Student: The target is the pimeloyl-CoA biosynthesis protein BioC from Gemmobacter, and the binder is a nanobody. Residues are numbered sequentially along each chain.

Target sequence: MTSTAPACARMVATETNTLLAATFDPAGARRLLDVGCGYGETTAHLAGIGFDVLGIDPSPAAISQARLRHPGLRFAVASAEDLPDDLGRFDGALCVNALHHVAPQAMQPALRRVLARLDPPAPLLVIEPLPEGSFFHAMLPVEDETHIRDLAARAIAGLVDDGDARLVDLLRWDRISLFSGLDAFLDRLVAVDPDRAATLDRNRPAIEAAWSRHAQPTEHGFRLVQPIVGWHLAPPG

Starting nanobody: DVQLQASGGGSVQAGGSLRLSCVASQNISTFDVLGWYRQVPGSQRERVALILGDYIQLAGSVEGRFTISRDNAKNSIYLQMNNLKPEDSAVYYCRATDRNRYWGQGTQVTVSS

The two are predicted to dock like this:
Amino acid sequence: MTSTAPACARMVATETNTLLAATFDPAGARRLLDVGCGYGETTAHLAGIGFDVLGIDPSPAAISQARLRHPGLRFAVASAEDLPDDLGRFDGALCVNALHHVAPQAMQPALRRVLARLDPPAPLLVIEPLPEGSFFHAMLPVEDETHIRDLAARAIAGLVDDGDARLVDLLRWDRISLFSGLDAFLDRLVAVDPDRAATLDRNRPAIEAAWSRHAQPTEHGFRLVQPIVGWHLAPPG
Amino acid sequence: DVQLQASGGGSVQAGGSLRLSCVASQNISTFDVLGWYRQVPGSQRERVALILGDYIQLAGSVEGRFTISRDNAKNSIYLQMNNLKPEDSAVYYCRATDRNRYWGQGTQVTVSS
Repeated sequence: MTSTAPACARMVATETNTLLAATFDPAGARRLLDVGCGYGETTAHLAGIGFDVLGIDPSPAAISQARLRHPGLRFAVASAEDLPDDLGRFDGALCVNALHHVAPQAMQPALRRVLARLDPPAPLLVIEPLPEGSFFHAMLPVEDETHIRDLAARAIAGLVDDGDARLVDLLRWDRISLFSGLDAFLDRLVAVDPDRAATLDRNRPAIEAAWSRHAQPTEHGFRLVQPIVGWHLAPPG
Repeated sequence: DVQLQASGGGSVQAGGSLRLSCVASQNISTFDVLGWYRQVPGSQRERVALILGDYIQLAGSVEGRFTISRDNAKNSIYLQMNNLKPEDSAVYYCRATDRNRYWGQGTQVTVSS
């Protein structure tokens, strides 16, 4: 059997924040929409380098935390599929690690609504983890995201195939994470999604086994790798 | 005007193979998406396979059996269909997408028991 490499985006040596700046600066983008901003870390990064960023997330708890962590930055409780009409238009948008949390049937409509707020050639950058790598496999007994990550990729591809977005570029890179140990890893996972906390007690032996199998000890902690894909989209017109 | 010329259909027994070809009238590297759809009479066309850049997506029902590829030098898109089943019988259409959506004419695939 011939091992067919998975269809992949062009591989780059980068990190998410560097890619965000590299995408929006050349486009002349100034006013950005951060979709699924969570606790506002990406919003704050972009604001700190000079962009005018509005972060939105459907979780009131996440927005409350974002406001506490980043006073003076703009956040709103909203979802992409239900954007308030008075938000106006944006020079660019980003959806970082957020699309796979949207209900499958709402993924394409949400992206269409975001694209409708952009003037061509304003970038929309959708960044999603692949169902691969040691981070993904260590996380699997905590939450198996194989199917939902595949559905997110299919939704983006379908949007482009329907002609509702242009595909400007498709990039791939590895996110490297270092943890002091399993507890630090699990804390990170629960911080992202508190509902994961219930699984930790229920699946502890499988979680410990996956960690031991996949977390690579180094002199600086335990290394985990998450392959990431970036879909650089633009409105069709 | 973009023209897509599909060929390679035919009749085959279950377990057999066919290779569909589609030649475009222009440089296929200019499209955002290249792909194949299929249609059974009385049903809507369904996606079978897409190429977006180097990303390939296959319908779940054909994963492991079908392969989509392209040859930019020949302006061609291919669908290699292995281990064919009677439920794969359909008219197959090649497709390209940029700002517009373009279809080839269909080519019939018939898989008999």

Tutor: Both the structures and the binding effects discussed here are computed predictions; none of them has been measured.

Student: The first round takes the starting design as the template and makes one CDR2 replacement, L50F. What happens?

Tutor: Predicted binding is much weaker, so the template stays as it is. In the template, the binder's L50 lies against the target's D161. With F50 the model gives no dependable placement, so its new contacts can't be read. One inference is that a bulky aromatic ring suits this spot beside an acidic residue poorly.

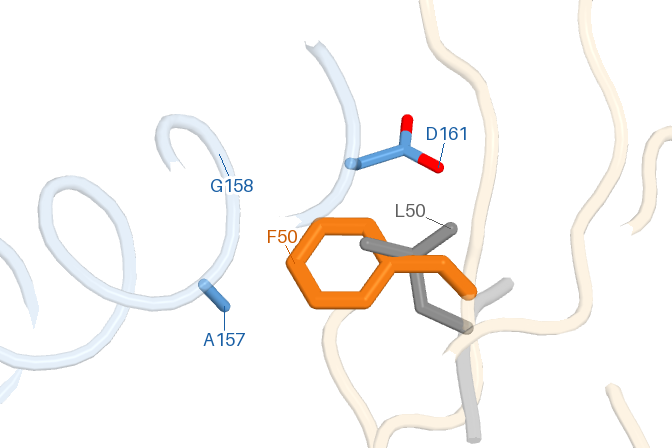
Close-up of L50F, with the old side chain gray, the new one orange, and the target's A157, G158 and D161 blue. Dashes in these pictures mark polar contacts in a single prediction; the description keeps to bonds found in a majority of the models.

Student: The next round stays in CDR2 with I56T. How does that replacement fare?

Tutor: Predicted binding is reduced, and I56 stays. The contacts don't explain why: I56 has no lasting contact with the target in the template, and T56 can't be placed reliably. What is clear is that a greasy side chain has given way to a smaller, polar one.

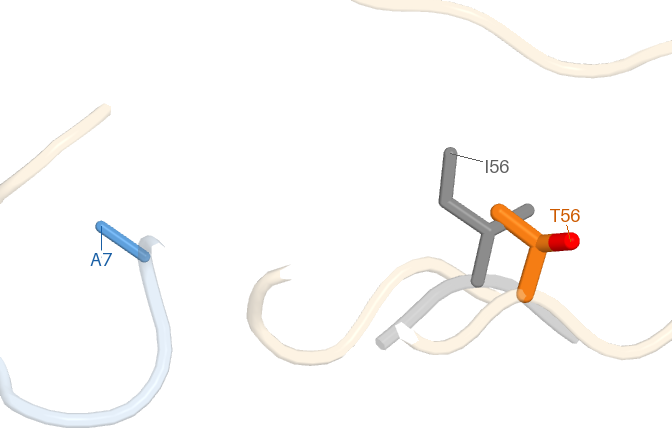
Close-up of I56T, with the target's A7 drawn.

Student: L58D puts an acid near the end of CDR2. What is its effect?

Tutor: It is predicted to destabilize the complex strongly, and the template keeps L58. There, the backbone of L58 hydrogen-bonds to the target's R154, and no reliable position emerges for D58. The result is surprising, because an acid might be expected to suit a basic arginine. The contacts leave it unexplained.

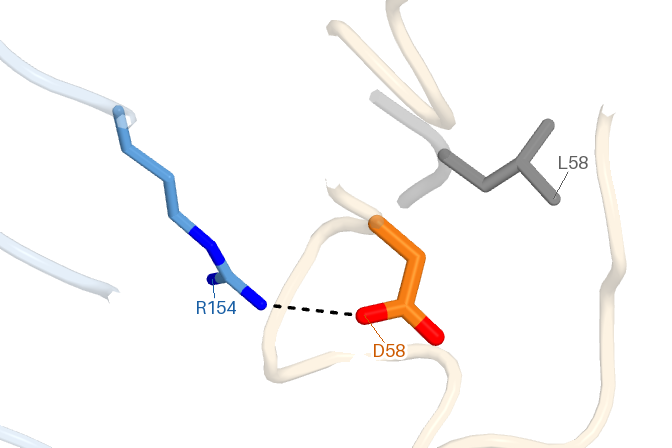
Close-up of L58D, with the target's R154 drawn.

Student: G53R, also in CDR2, swaps a residue with no side chain for a long, charged one. What does that do?

Tutor: Predicted affinity increases by a large margin, and R53 joins the template. G53 only grazes the target's L167. The side chain of R53 hydrogen-bonds to the backbone of L167 and also lies against L167 and L170. Nearby, the binder's Y55 gains contact with A157, while R95 gives up some of its contact with D161. Arginine probably helps by combining reach with a polar end.

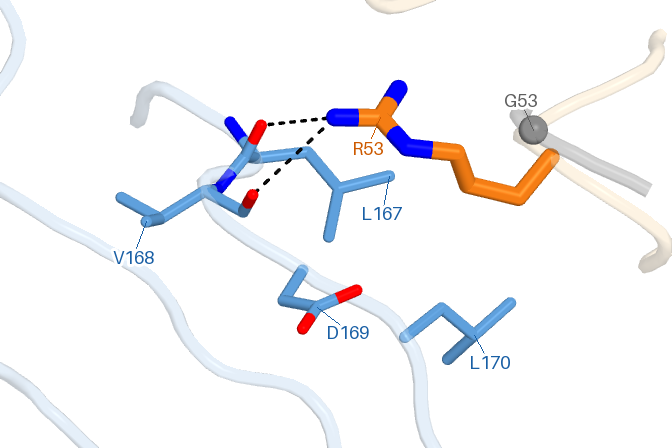
Close-up of G53R, with the target's L167, V168, D169 and L170 drawn.

Student: Now four replacements arrive together: L52T, D54S and Q57S in CDR2, and D98Y in CDR3. How do they do as a group?

Tutor: Computed binding goes down sharply, and none of them is kept. In the template, L52 sits among the target's A157, V160 and L167, and Q57 touches R154. D54 and D98 make only marginal contact, with L170 and R166 respectively. None of the new side chains can be placed with confidence. Losing the greasy L52 may contribute, but this round can't assign the blame.

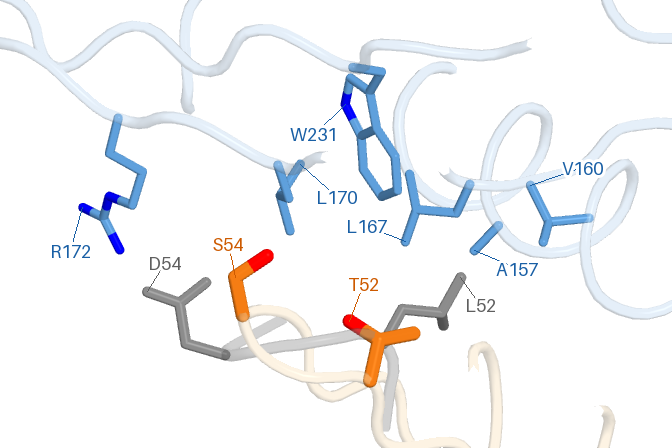
L52T and D54S laid onto the template's pose, with the target's A157, V160, L167, L170, R172 and W231 drawn.

Student: In CDR3, R101K trades one basic residue for another. Does it matter?

Tutor: Yes, predicted binding is stronger, and K101 enters the template. The listed contacts don't show why. Both side chains hydrogen-bond to the backbone of the target's D162 and rest against that residue. A positive charge beside an acid makes sense in either case, so the preference for lysine is unexplained.

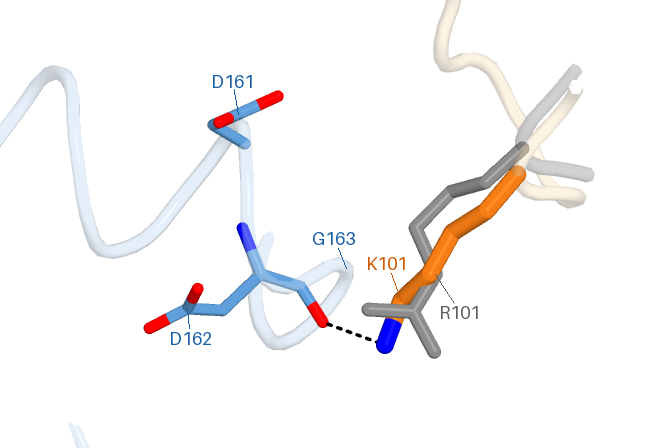
Close-up of R101K, with the target's D161, D162 and G163 drawn.

Student: Back in CDR2, L52F keeps position 52 hydrophobic but adds an aromatic ring. What is the result?

Tutor: Predicted binding is far weaker, so L52 stays. The leucine touches the target's A157, V160 and L167, whereas F52 has no trustworthy placement. The surroundings are greasy, so polarity isn't the obvious problem; the ring may simply be too bulky.

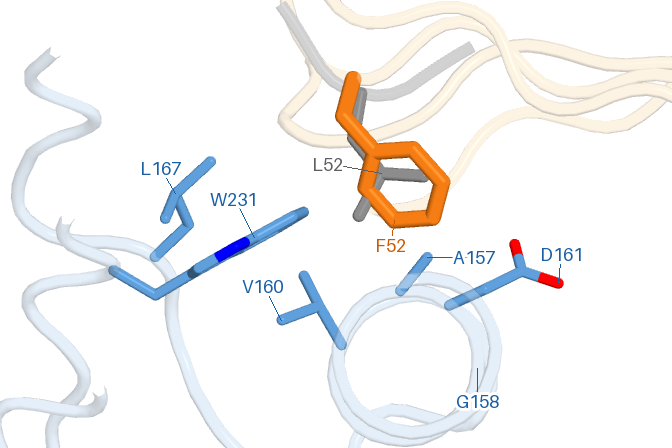
Close-up of L52F, with the target's A157, G158, V160, D161, L167 and W231 drawn.

Student: What about L52M, which puts a flexible, unbranched side chain at the same position?

Tutor: Predicted binding is essentially unchanged, and the template keeps its leucine. M52 holds on to A157, V160 and L167 and adds contact with the target's W231. That extra contact brings no predicted gain, but a flexible hydrophobic chain does seem to be tolerated here.

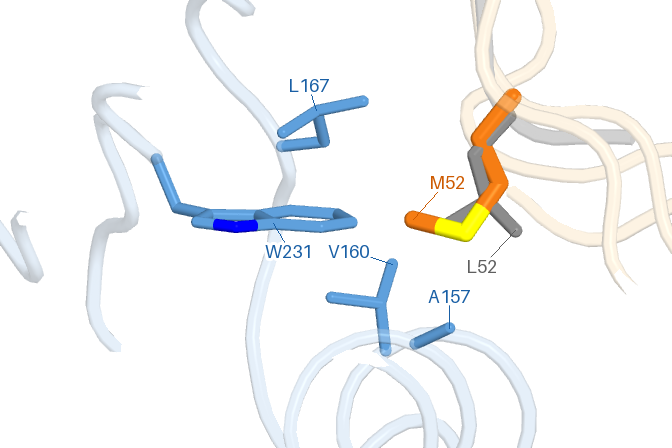
Close-up of L52M, with the target's A157, V160, L167 and W231 drawn.

Student: L58F returns to the position where aspartate was tried. How does phenylalanine compare with leucine?

Tutor: There is no real change in predicted affinity, and L58 remains. The binder's backbone at position 58 hydrogen-bonds to the target's R154 with either residue. That fits a contact that doesn't depend directly on the side chain, and it shows that an aromatic ring is acceptable here.

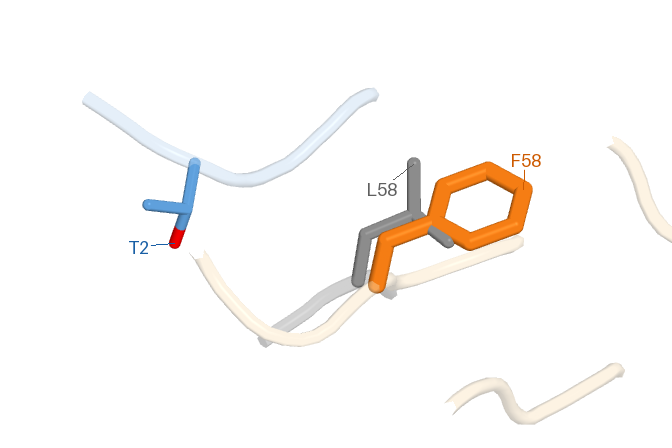
Close-up of L58F, with the target's T2 drawn.

Student: L52I keeps position 52 greasy and about the same size, but with a different branching. Is that close enough?

Tutor: Not according to the model: computed binding goes down, and L52 stays. I52 keeps A157 and gains W231, but loses V160 and L167. The binder's R53 also loses its hydrogen bond to the backbone of L167. The altered shape may therefore disturb the neighboring residue as well as its own contacts.

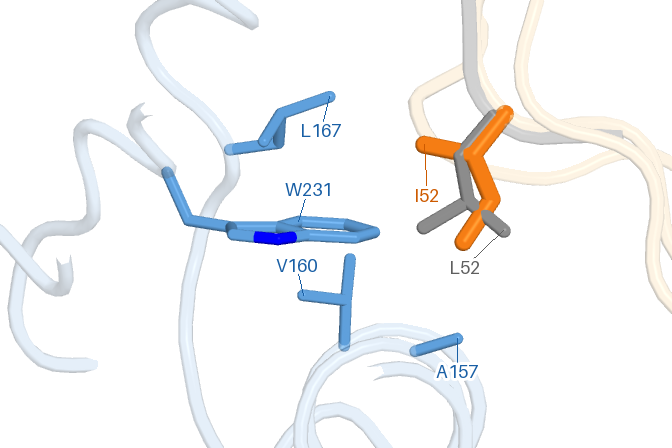
Close-up of L52I, with the target's A157, V160, L167 and W231 drawn.

Student: The next round combines L50R in CDR2 with R95Y, T97R and D98L in CDR3. Where does that leave the design?

Tutor: Predicted binding is about the same, so the template carries on without them. R50 forms a salt bridge with the target's D161 and touches A157. Y95 still hydrogen-bonds to D161 but loses the salt bridge that R95 makes. R97 hydrogen-bonds to the backbone of D161 and D162, and L98 rests on R166. Meanwhile, the framework residues Y37 and R47 lose their contacts with D161. Gains and losses around that acid may roughly cancel, though the separate effects can't be untangled.

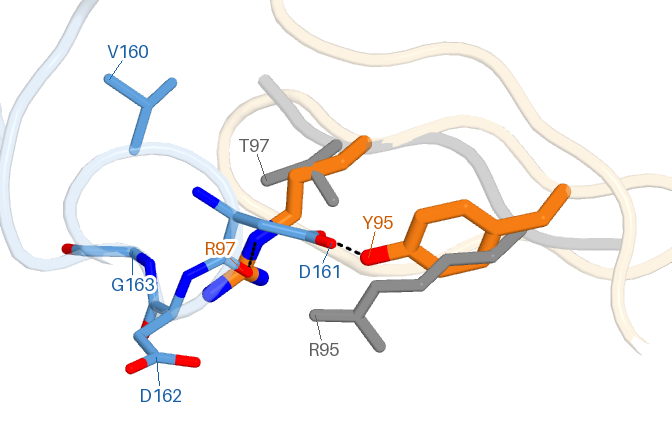
Close-up of T97R and R95Y, with the target's V160, D161, D162 and G163 drawn.

Student: Another group of four: D32F in CDR1, L50Y and L58S in CDR2, and D98L in CDR3. What does the model say?

Tutor: Together they are predicted to destabilize the complex severely, and all four are dropped. In the template, D32 forms a salt bridge with the target's R166, hydrogen-bonds to the backbone of L167 and touches V160. F32 can't form that salt bridge, which may be part of the trouble. None of the new side chains is placed reliably, so the individual contributions stay unknown.

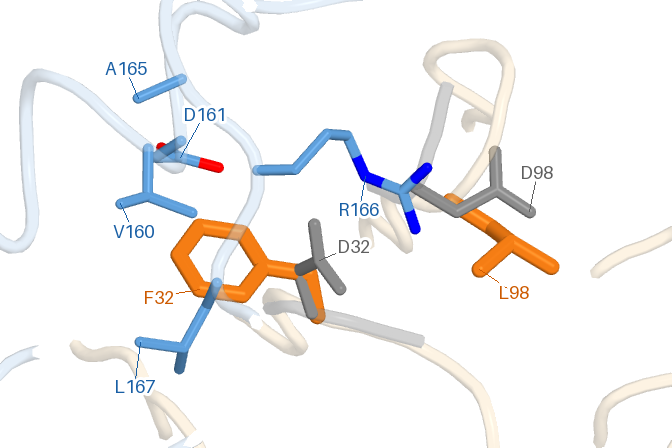
D32F and D98L laid onto the template's pose, with the target's V160, D161, A165, R166 and L167 drawn.

Student: What if D32G and V33D in CDR1 are combined with L58D in CDR2 and D98K in CDR3?

Tutor: Predicted binding is much weaker again, and the template is untouched. G32 removes the acid that pairs with R166, while V33D sets a negative charge near the target's D161, where V33 had lain against V160 and D161. Both changes look unfavorable on charge grounds. L58D had already done badly alone, however, so the loss can't be pinned on CDR1.

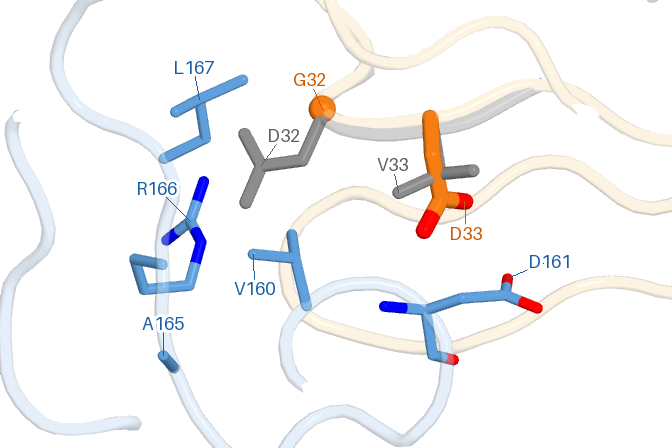
D32G and V33D laid onto the template's pose, with the target's V160, D161, A165, R166 and L167 drawn.

Student: V33I tests position 33 alone, with a slightly larger hydrophobic residue. Does the extra bulk count?

Tutor: It appears to count heavily: predicted affinity decreases by a large amount, and V33 stays. The valine touches V160 and D161, but I33 has no dependable placement. Since the greasy character is kept, the likeliest reading is that there is little spare room.

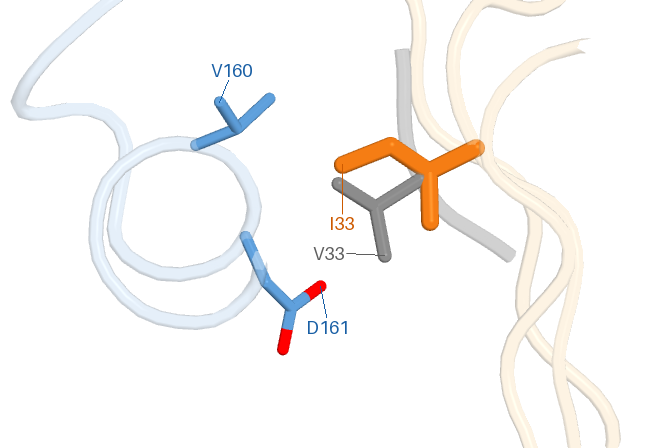
Close-up of V33I, with the target's V160 and D161 drawn.

Student: This round joins V33A in CDR1, Y55F and Q57I in CDR2, and D98S in CDR3. What is the outcome?

Tutor: Predicted binding is improved, and all four enter the template. F55 keeps A153 and W231, gives up A157, and reaches the target's L130, L170 and V229. I57 keeps R154 and adds A153 and A157. A33 still touches D161 but no longer V160, which D32 also leaves. L50 gains A157, and position 98 stays marginal. More greasy contact in CDR2 is a plausible reason, but no single replacement can claim the credit.

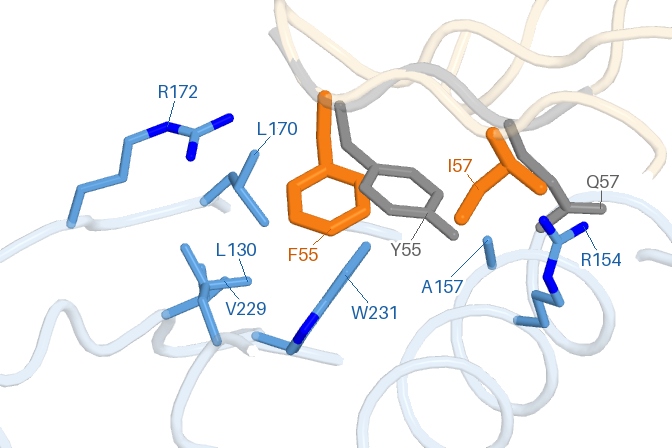
Close-up of Y55F and Q57I, with the target's L130, R154, A157, L170, R172, V229 and W231 drawn.

Student: So which design is the overall best?

Tutor: It is this latest template, which carries G53R, R101K, V33A, Y55F, Q57I and D98S. Its predicted binding is far stronger than the starting design's.

Best design: DVQLQASGGGSVQAGGSLRLSCVASQNISTFDALGWYRQVPGSQRERVALILRDFIILAGSVEGRFTISRDNAKNSIYLQMNNLKPEDSAVYYCRATSRNKYWGQGTQVTVSS

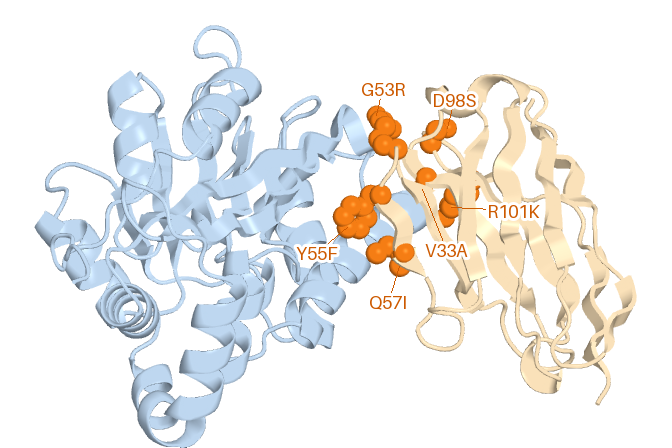
The whole final complex, with the target pale blue, the binder pale orange, and the side chains that differ from the start shown as orange spheres.

Student: What, then, does this target want from a binder?

Tutor: The predictions favor a greasy CDR2 framed by charged residues. Position 52 does best with leucine or methionine; isoleucine and especially phenylalanine are predicted to be worse. At 53, arginine is clearly favored over glycine, reaching the backbone of L167. F55 and I57 extend the greasy contact, though their benefit was seen only in a group. Position 58 accepts leucine or phenylalanine, but aspartate is best avoided.

In CDR1, D32 suits the target's R166, although it was replaced only alongside other residues. Position 33 seems to need a small side chain: isoleucine is strongly disfavored, while alanine appears in the best design.

The target's acidic D161 and D162 favor basic or hydrogen-bonding partners, here R47, R95, T97 and K101. Lysine is preferred to arginine at 101, but 95 and 97 may allow alternatives, since a group that changed both held its predicted binding. At 50, leucine works and phenylalanine is disfavored, while arginine was tolerated within that same group. The framework residue E63 pairs with R154, but it was never varied, so its importance remains an inference.